A phenylalanine stands out on one helix of our target, a bacterial glutathione S-transferase, and the binding loops of a nanobody gather around its ring.

Target sequence: MKLYWCEQTRAFRIVWMLEELGEPYERIRVGIRDGENRDDPDFRAASPMGKVPAISDGSTRLWDSGAICLYLADKYPKDGLGVPIDDPRRGEFLQWLMFTNSVIEPAMVERFMNLEPKPSSYGHGSFDSMIAVLERGVAGGPWIMGERFTAADVLIGSSVHVMDLFGILPDSPLLKDYVERCRDRPALQKALVLDRPA

Starting nanobody: QVQLVEYGGGSVQAGGYLRLSCVASGSTFVFIAMGWYRQAPGKERELVASILIGGDTHYADSVKGRFTISRDNAKNTVYLQMNSLKPEDTAVYYCAALDVELDFAIYWGQGTQVTVSS

All structures and outcomes here are computed predictions, not measurements. Numbering runs sequentially along each chain and follows no antibody scheme.

That phenylalanine is the target's F112. With the target's M113, L165 and F166, it offers a hydrophobic surface to the binder's loops and framework. Elsewhere in the site, the target's R10, R33 and K51 present positive charges to CDR3. Each variant makes a change to the working design, meaning the best design so far.

What does L98D do to the strength of the complex?

Prediction: It weakens it greatly. The binder's L98, in CDR3, rests against the target's F112 and F166. With aspartate there, the binder has no reliably predicted position on the target. A likely reason is that a charged group pays heavily for leaving water to sit among aromatic rings. We keep L98.

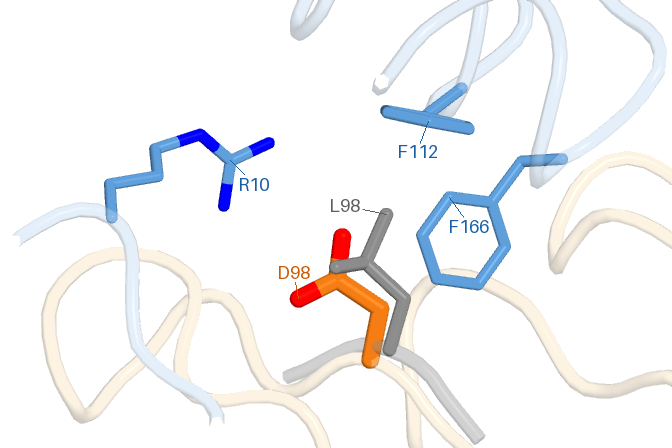
L98D, with the old side chain in gray, the new one in orange and target residues R10, F112 and F166 in blue. Here and below, any dashes link polar atoms that lie close in one sampled model; the description keeps to bonds found in a majority of the models.

What is your verdict on S50T: a help, a hindrance or neither for binding?

Prediction: Neither, really. In CDR2, serine and threonine both touch the target's F166 and hydrogen-bond to its backbone, so the shared hydroxyl may be what counts. Elsewhere, the binder's L102 gains contact with the target's I32 and R33, while the binder's I106 loses its backbone hydrogen bond to that arginine. S50 stays.

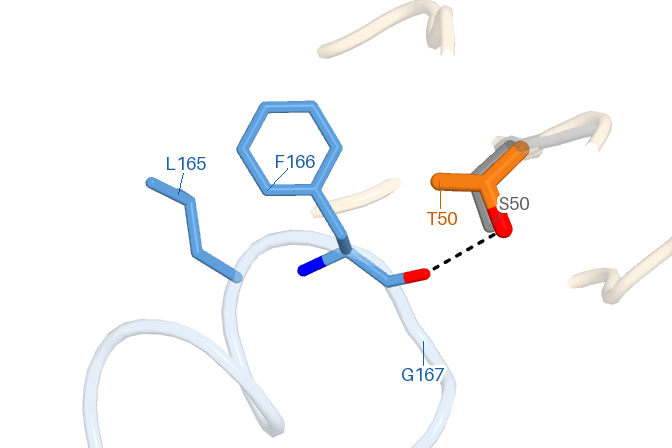
S50T beside target residues L165, F166 and G167.

Is the D103W variant an improvement on the working design?

Prediction: No, it is roughly equal. The binder's D103, in CDR3, forms salt bridges with the target's R10 and K51. Tryptophan gives these up and lies against the target's R10, M108, F112 and V162, while the whole binder shifts, gaining some contacts and losing others. New hydrophobic contact plausibly offsets the lost charge pairing. We keep D103.

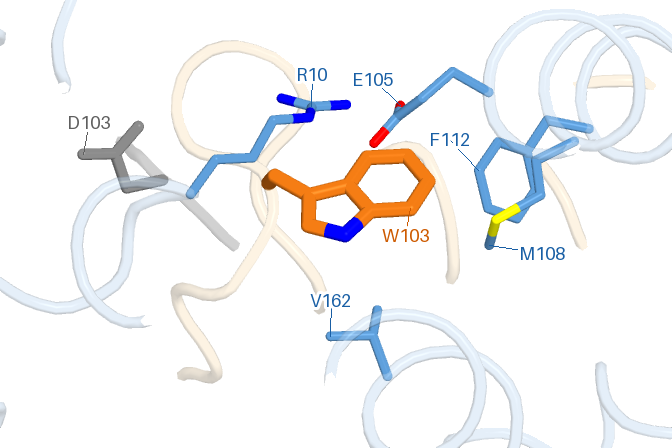
D103W, with the old binder laid onto the new pose, among target residues R10, M108, F112 and V162.

Would you expect A97S to destabilise the complex?

Prediction: No, its stability likely stays the same. Alanine and serine alike only graze the target's F166 from this CDR3 position, so the added hydroxyl seems to have little to do. A97 remains.

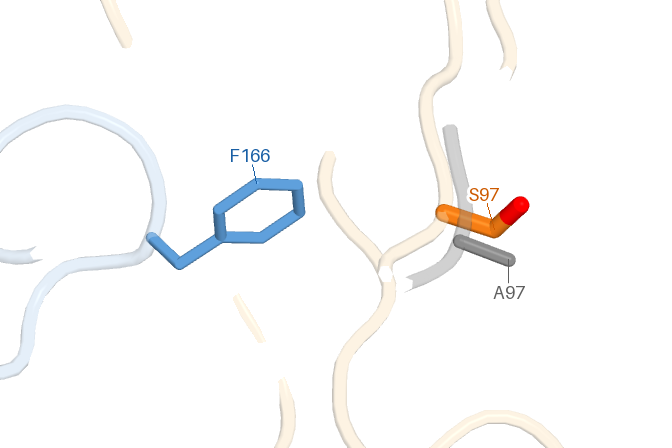
A97S near the target's F166.

What does L102D do to the strength of the complex?

Prediction: It strengthens it. The direct contacts hardly explain why: this CDR3 leucine only brushes the target's I32, and aspartate only brushes the target's T9 and I32. Next door, however, the binder's D103 gains a hydrogen bond to the backbone of the target's V52. Perhaps a polar residue suits this lightly engaged position and lets the loop settle. L102D enters the working design.

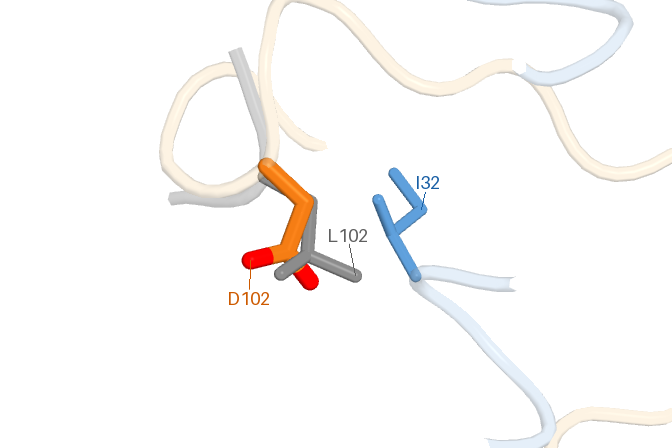
L102D near the target's I32.

How would you judge S50G: a help, a hindrance or neither?

Prediction: A severe hindrance. The binder's serine touches the target's F166 and hydrogen-bonds to its backbone, whereas glycine makes no lasting contact with the target. Recall that threonine keeps both the bond and the predicted binding. Together, these variants suggest that the hydroxyl is an anchor, although glycine's flexibility may add to the cost. We keep S50.

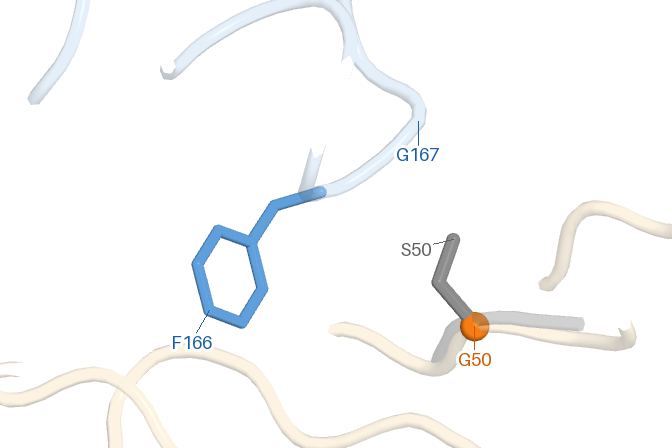
S50G beside target residues F166 and G167.

Does the F104W variant improve on the working design?

Prediction: Yes, it is an improvement. In the working design, the binder's F104, in CDR3, lies against the target's R10 and M108. Tryptophan spreads over the target's E105, M108, V109 and F112, and hydrogen-bonds to that glutamate. Its larger ring system and its NH donor, which phenylalanine lacks, may both contribute. We carry F104W forward with L102D.

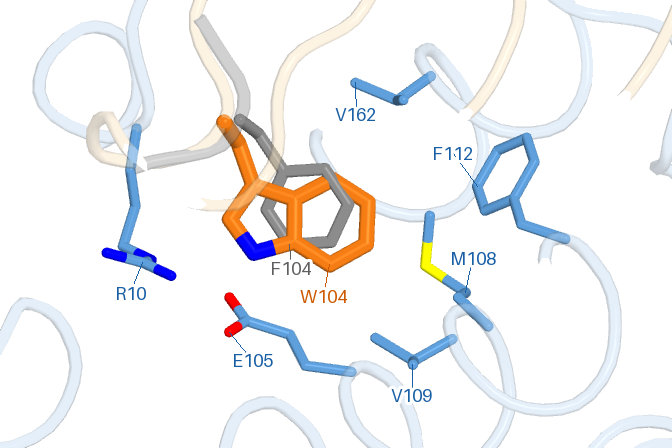
F104W among target residues R10, E105, M108, V109 and F112.

Would you expect D102Y to destabilise the complex?

Prediction: Yes, the complex is likely destabilised. The binder's aspartate just skims the target's T9, I32 and R33, and tyrosine presses more fully against the latter two. Yet the binder's W104 loses its packing against the target's E105, so extra contact at one position may disturb a more useful fit along the loop. D102 stays.

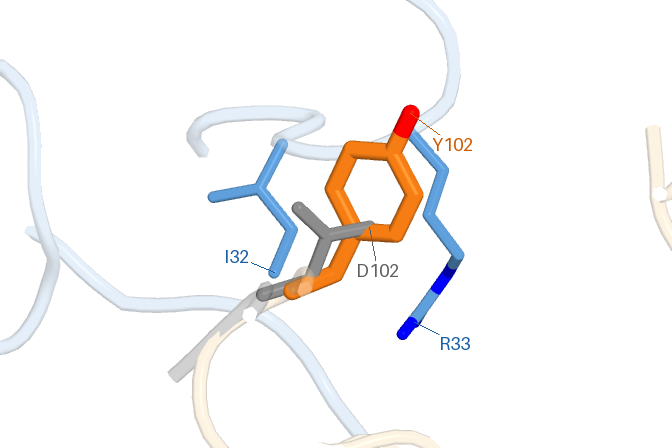
D102Y beside target residues I32 and R33.

What does H58Y do to the strength of the complex?

Prediction: Nothing notable. Either ring at this CDR2 position rests on the target's G167, which has no side chain to help distinguish them. The binder's G54 gains a backbone-to-backbone hydrogen bond with the target's F112, without evident benefit. We retain H58.

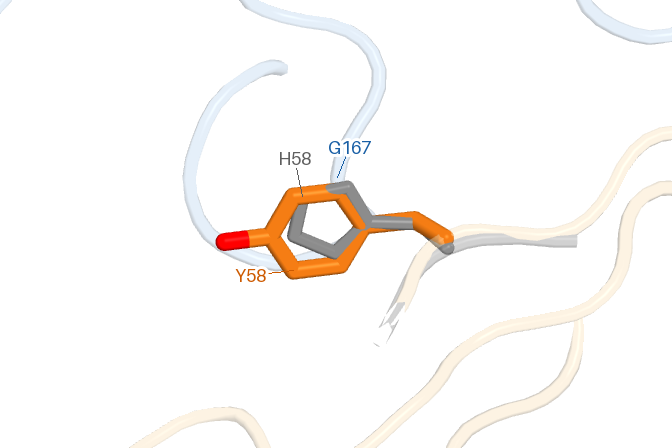
H58Y beside the target's G167.

What is your verdict on D103Y: a help, a hindrance or neither?

Prediction: A major hindrance. By now the binder's D103 makes salt bridges with the target's R10 and K51 and hydrogen bonds to the target's backbone at R10 and V52. Tyrosine trades this network for contact with the target's V109 and F112. The binder's W104 slips off the target's E105 and V109 while reaching V162, and the binder's S50 loses its packing on the target's F166.

Tryptophan is tolerated at 103 in the starting design, so aspartate is not the only workable residue. Tyrosine may compensate less well, or the richer network may now cost more to lose. We keep D103.

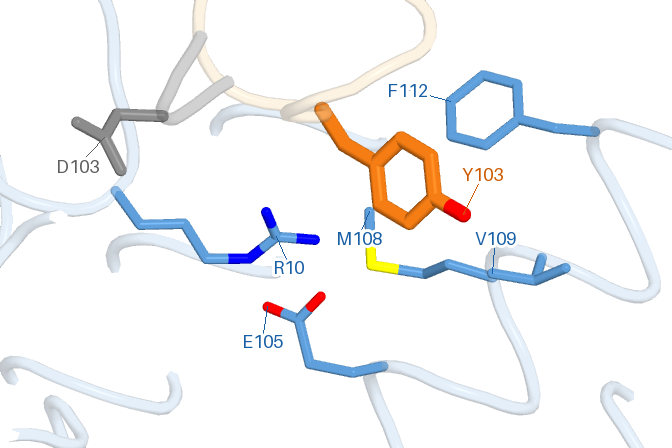
D103Y, with the old binder laid onto the new pose, among target residues R10, E105, V109 and F112.

Is the D102Q variant an improvement on the working design?

Prediction: No, the two are about level. Like aspartate, glutamine only grazes the target's T9 and I32, and the faint contact with the target's R33 disappears. Negative charge therefore seems unnecessary here. Since leucine and tyrosine both fare worse than aspartate, polarity is the likelier preference. D102 remains.

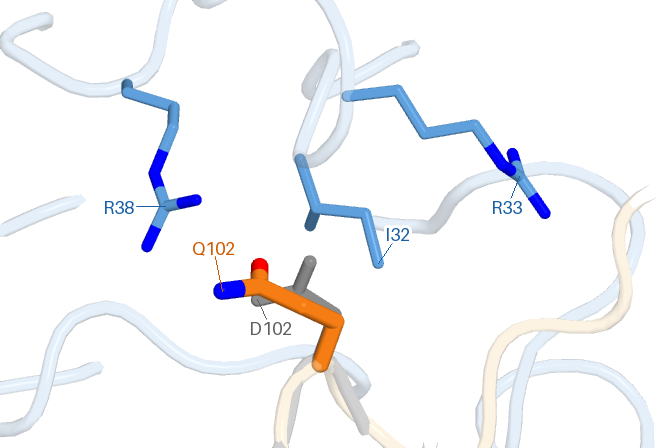
D102Q with target residues I32, R33 and R38.

Would you expect G54F to destabilise the complex?

Prediction: No, stability is likely unchanged. This CDR2 glycine lightly touches the target's F112 and N114, while phenylalanine leans on the target's M113. The backbone of the binder's E101 also gains a hydrogen bond to the target's K51. There appears to be room for a ring but no net reward, and G54 stays.

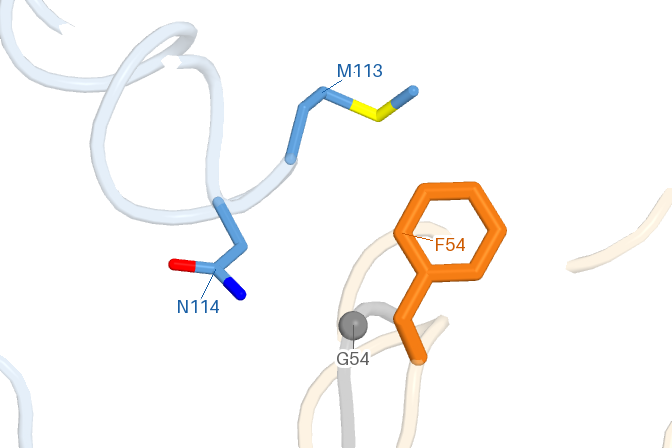
G54F beside target residues M113 and N114.

What does F29G do to the strength of the complex?

Prediction: Very little. Neither residue at this CDR1 position keeps in contact with the target, which probably explains why a whole ring can go unmissed. A backbone hydrogen bond appears between the binder's G54 and the target's F112, again without clear benefit. We keep F29.

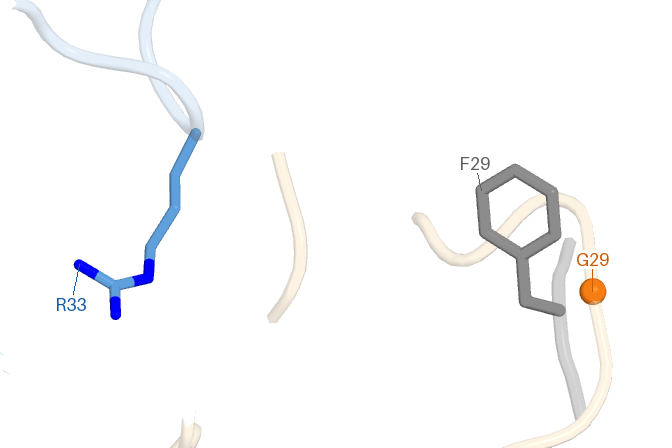
F29G shown with the target's R33.

How would you judge the binder change I32D: a help, a hindrance or neither?

Prediction: A help. Isoleucine and aspartate at this CDR1 position both lie against the target's F112 and M113, hydrophobic partners that do not explain a preference for aspartate. The gains appear in CDR3: the binder's V100, E101 and W104 pick up contact with the target's F112, M113 and V162, respectively. The change may act indirectly, letting that loop sit closer. I32D joins the working design.

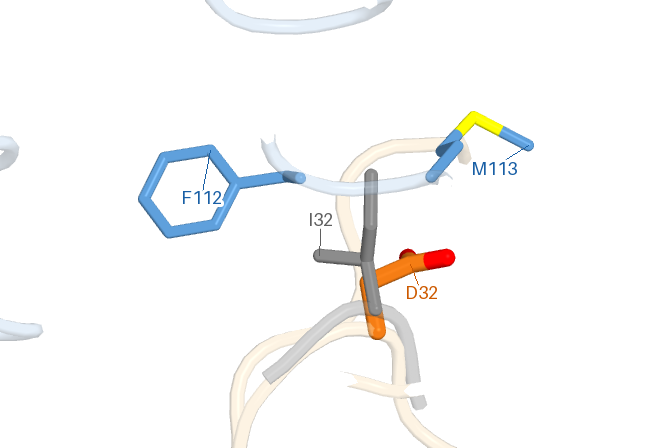
I32D beside target residues F112 and M113.

Does the E101K variant improve on the working design?

Prediction: No, it is roughly equal. Both residues at this CDR3 position touch the target's M113 and use their backbone to hydrogen-bond with the target's K51. Neither contact needs a particular charge, which may be why the reversal is tolerated. E101 remains.

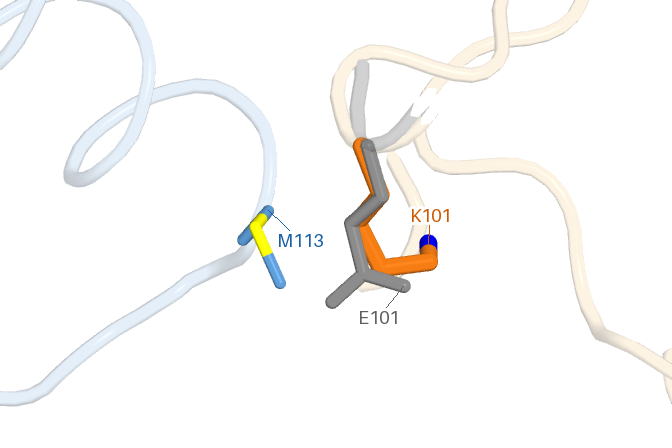
E101K beside the target's M113.

Would you expect H58N to destabilise the complex?

Prediction: No, stability likely stays as it is. Asparagine rests on the target's G167, just as histidine and tyrosine do, so this CDR2 contact seems not to need a ring. We keep H58.

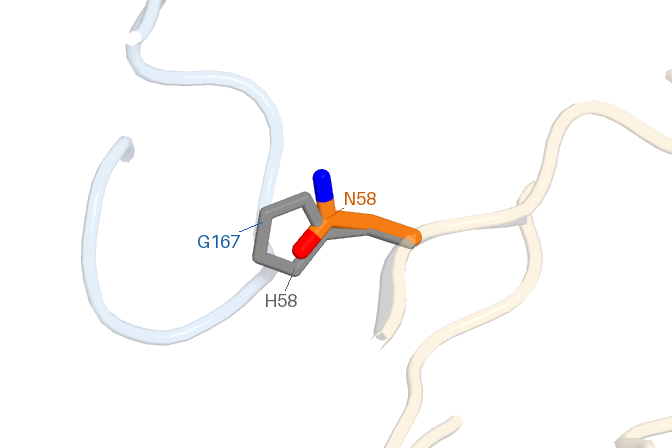
H58N beside the target's G167.

The best design overall is I32D+L102D+F104W. It is predicted to bind far better than the starting nanobody, and its interface is modelled with confidence.

Final sequence: QVQLVEYGGGSVQAGGYLRLSCVASGSTFVFDAMGWYRQAPGKERELVASILIGGDTHYADSVKGRFTISRDNAKNTVYLQMNSLKPEDTAVYYCAALDVEDDWAIYWGQGTQVTVSS

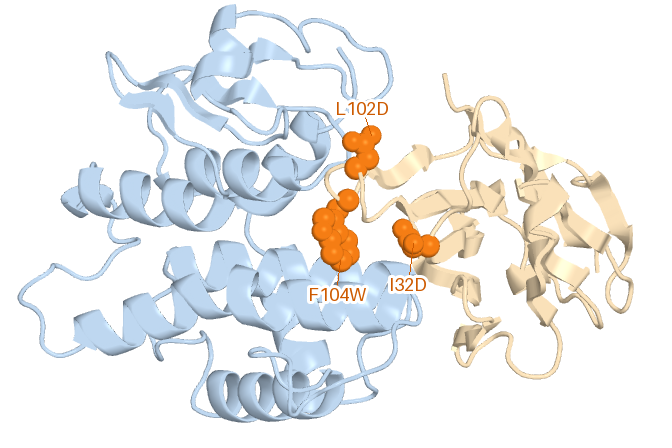
The whole final complex, with the target in pale blue, the binder in pale orange and the side chains of I32D+L102D+F104W as orange spheres.

So what does this target want from a binder? The predictions favor hydrophobic cover for its F112 and F166, notably leucine at binder position 98, and a large aromatic at 104, where tryptophan spans the target's M108, V109, F112 and V162. Its hydrogen bond to the target's E105 is absent from the final model, so its breadth may matter more. They also favor polar anchors: a small hydroxyl side chain at binder position 50 for the backbone of the target's F166, and aspartate at 103 for the target's R10 and the backbone of V52.

Around these anchors, the predictions favor a polar residue at binder position 102 and aspartate over isoleucine at 32, both perhaps acting through the fit of CDR3. Binder positions 29, 54, 58, 97 and 101 are indifferent to the changes tried. What they advise against is aspartate at 98, glycine at 50, leucine or tyrosine at 102, and trading the established polar network at 103 for tyrosine.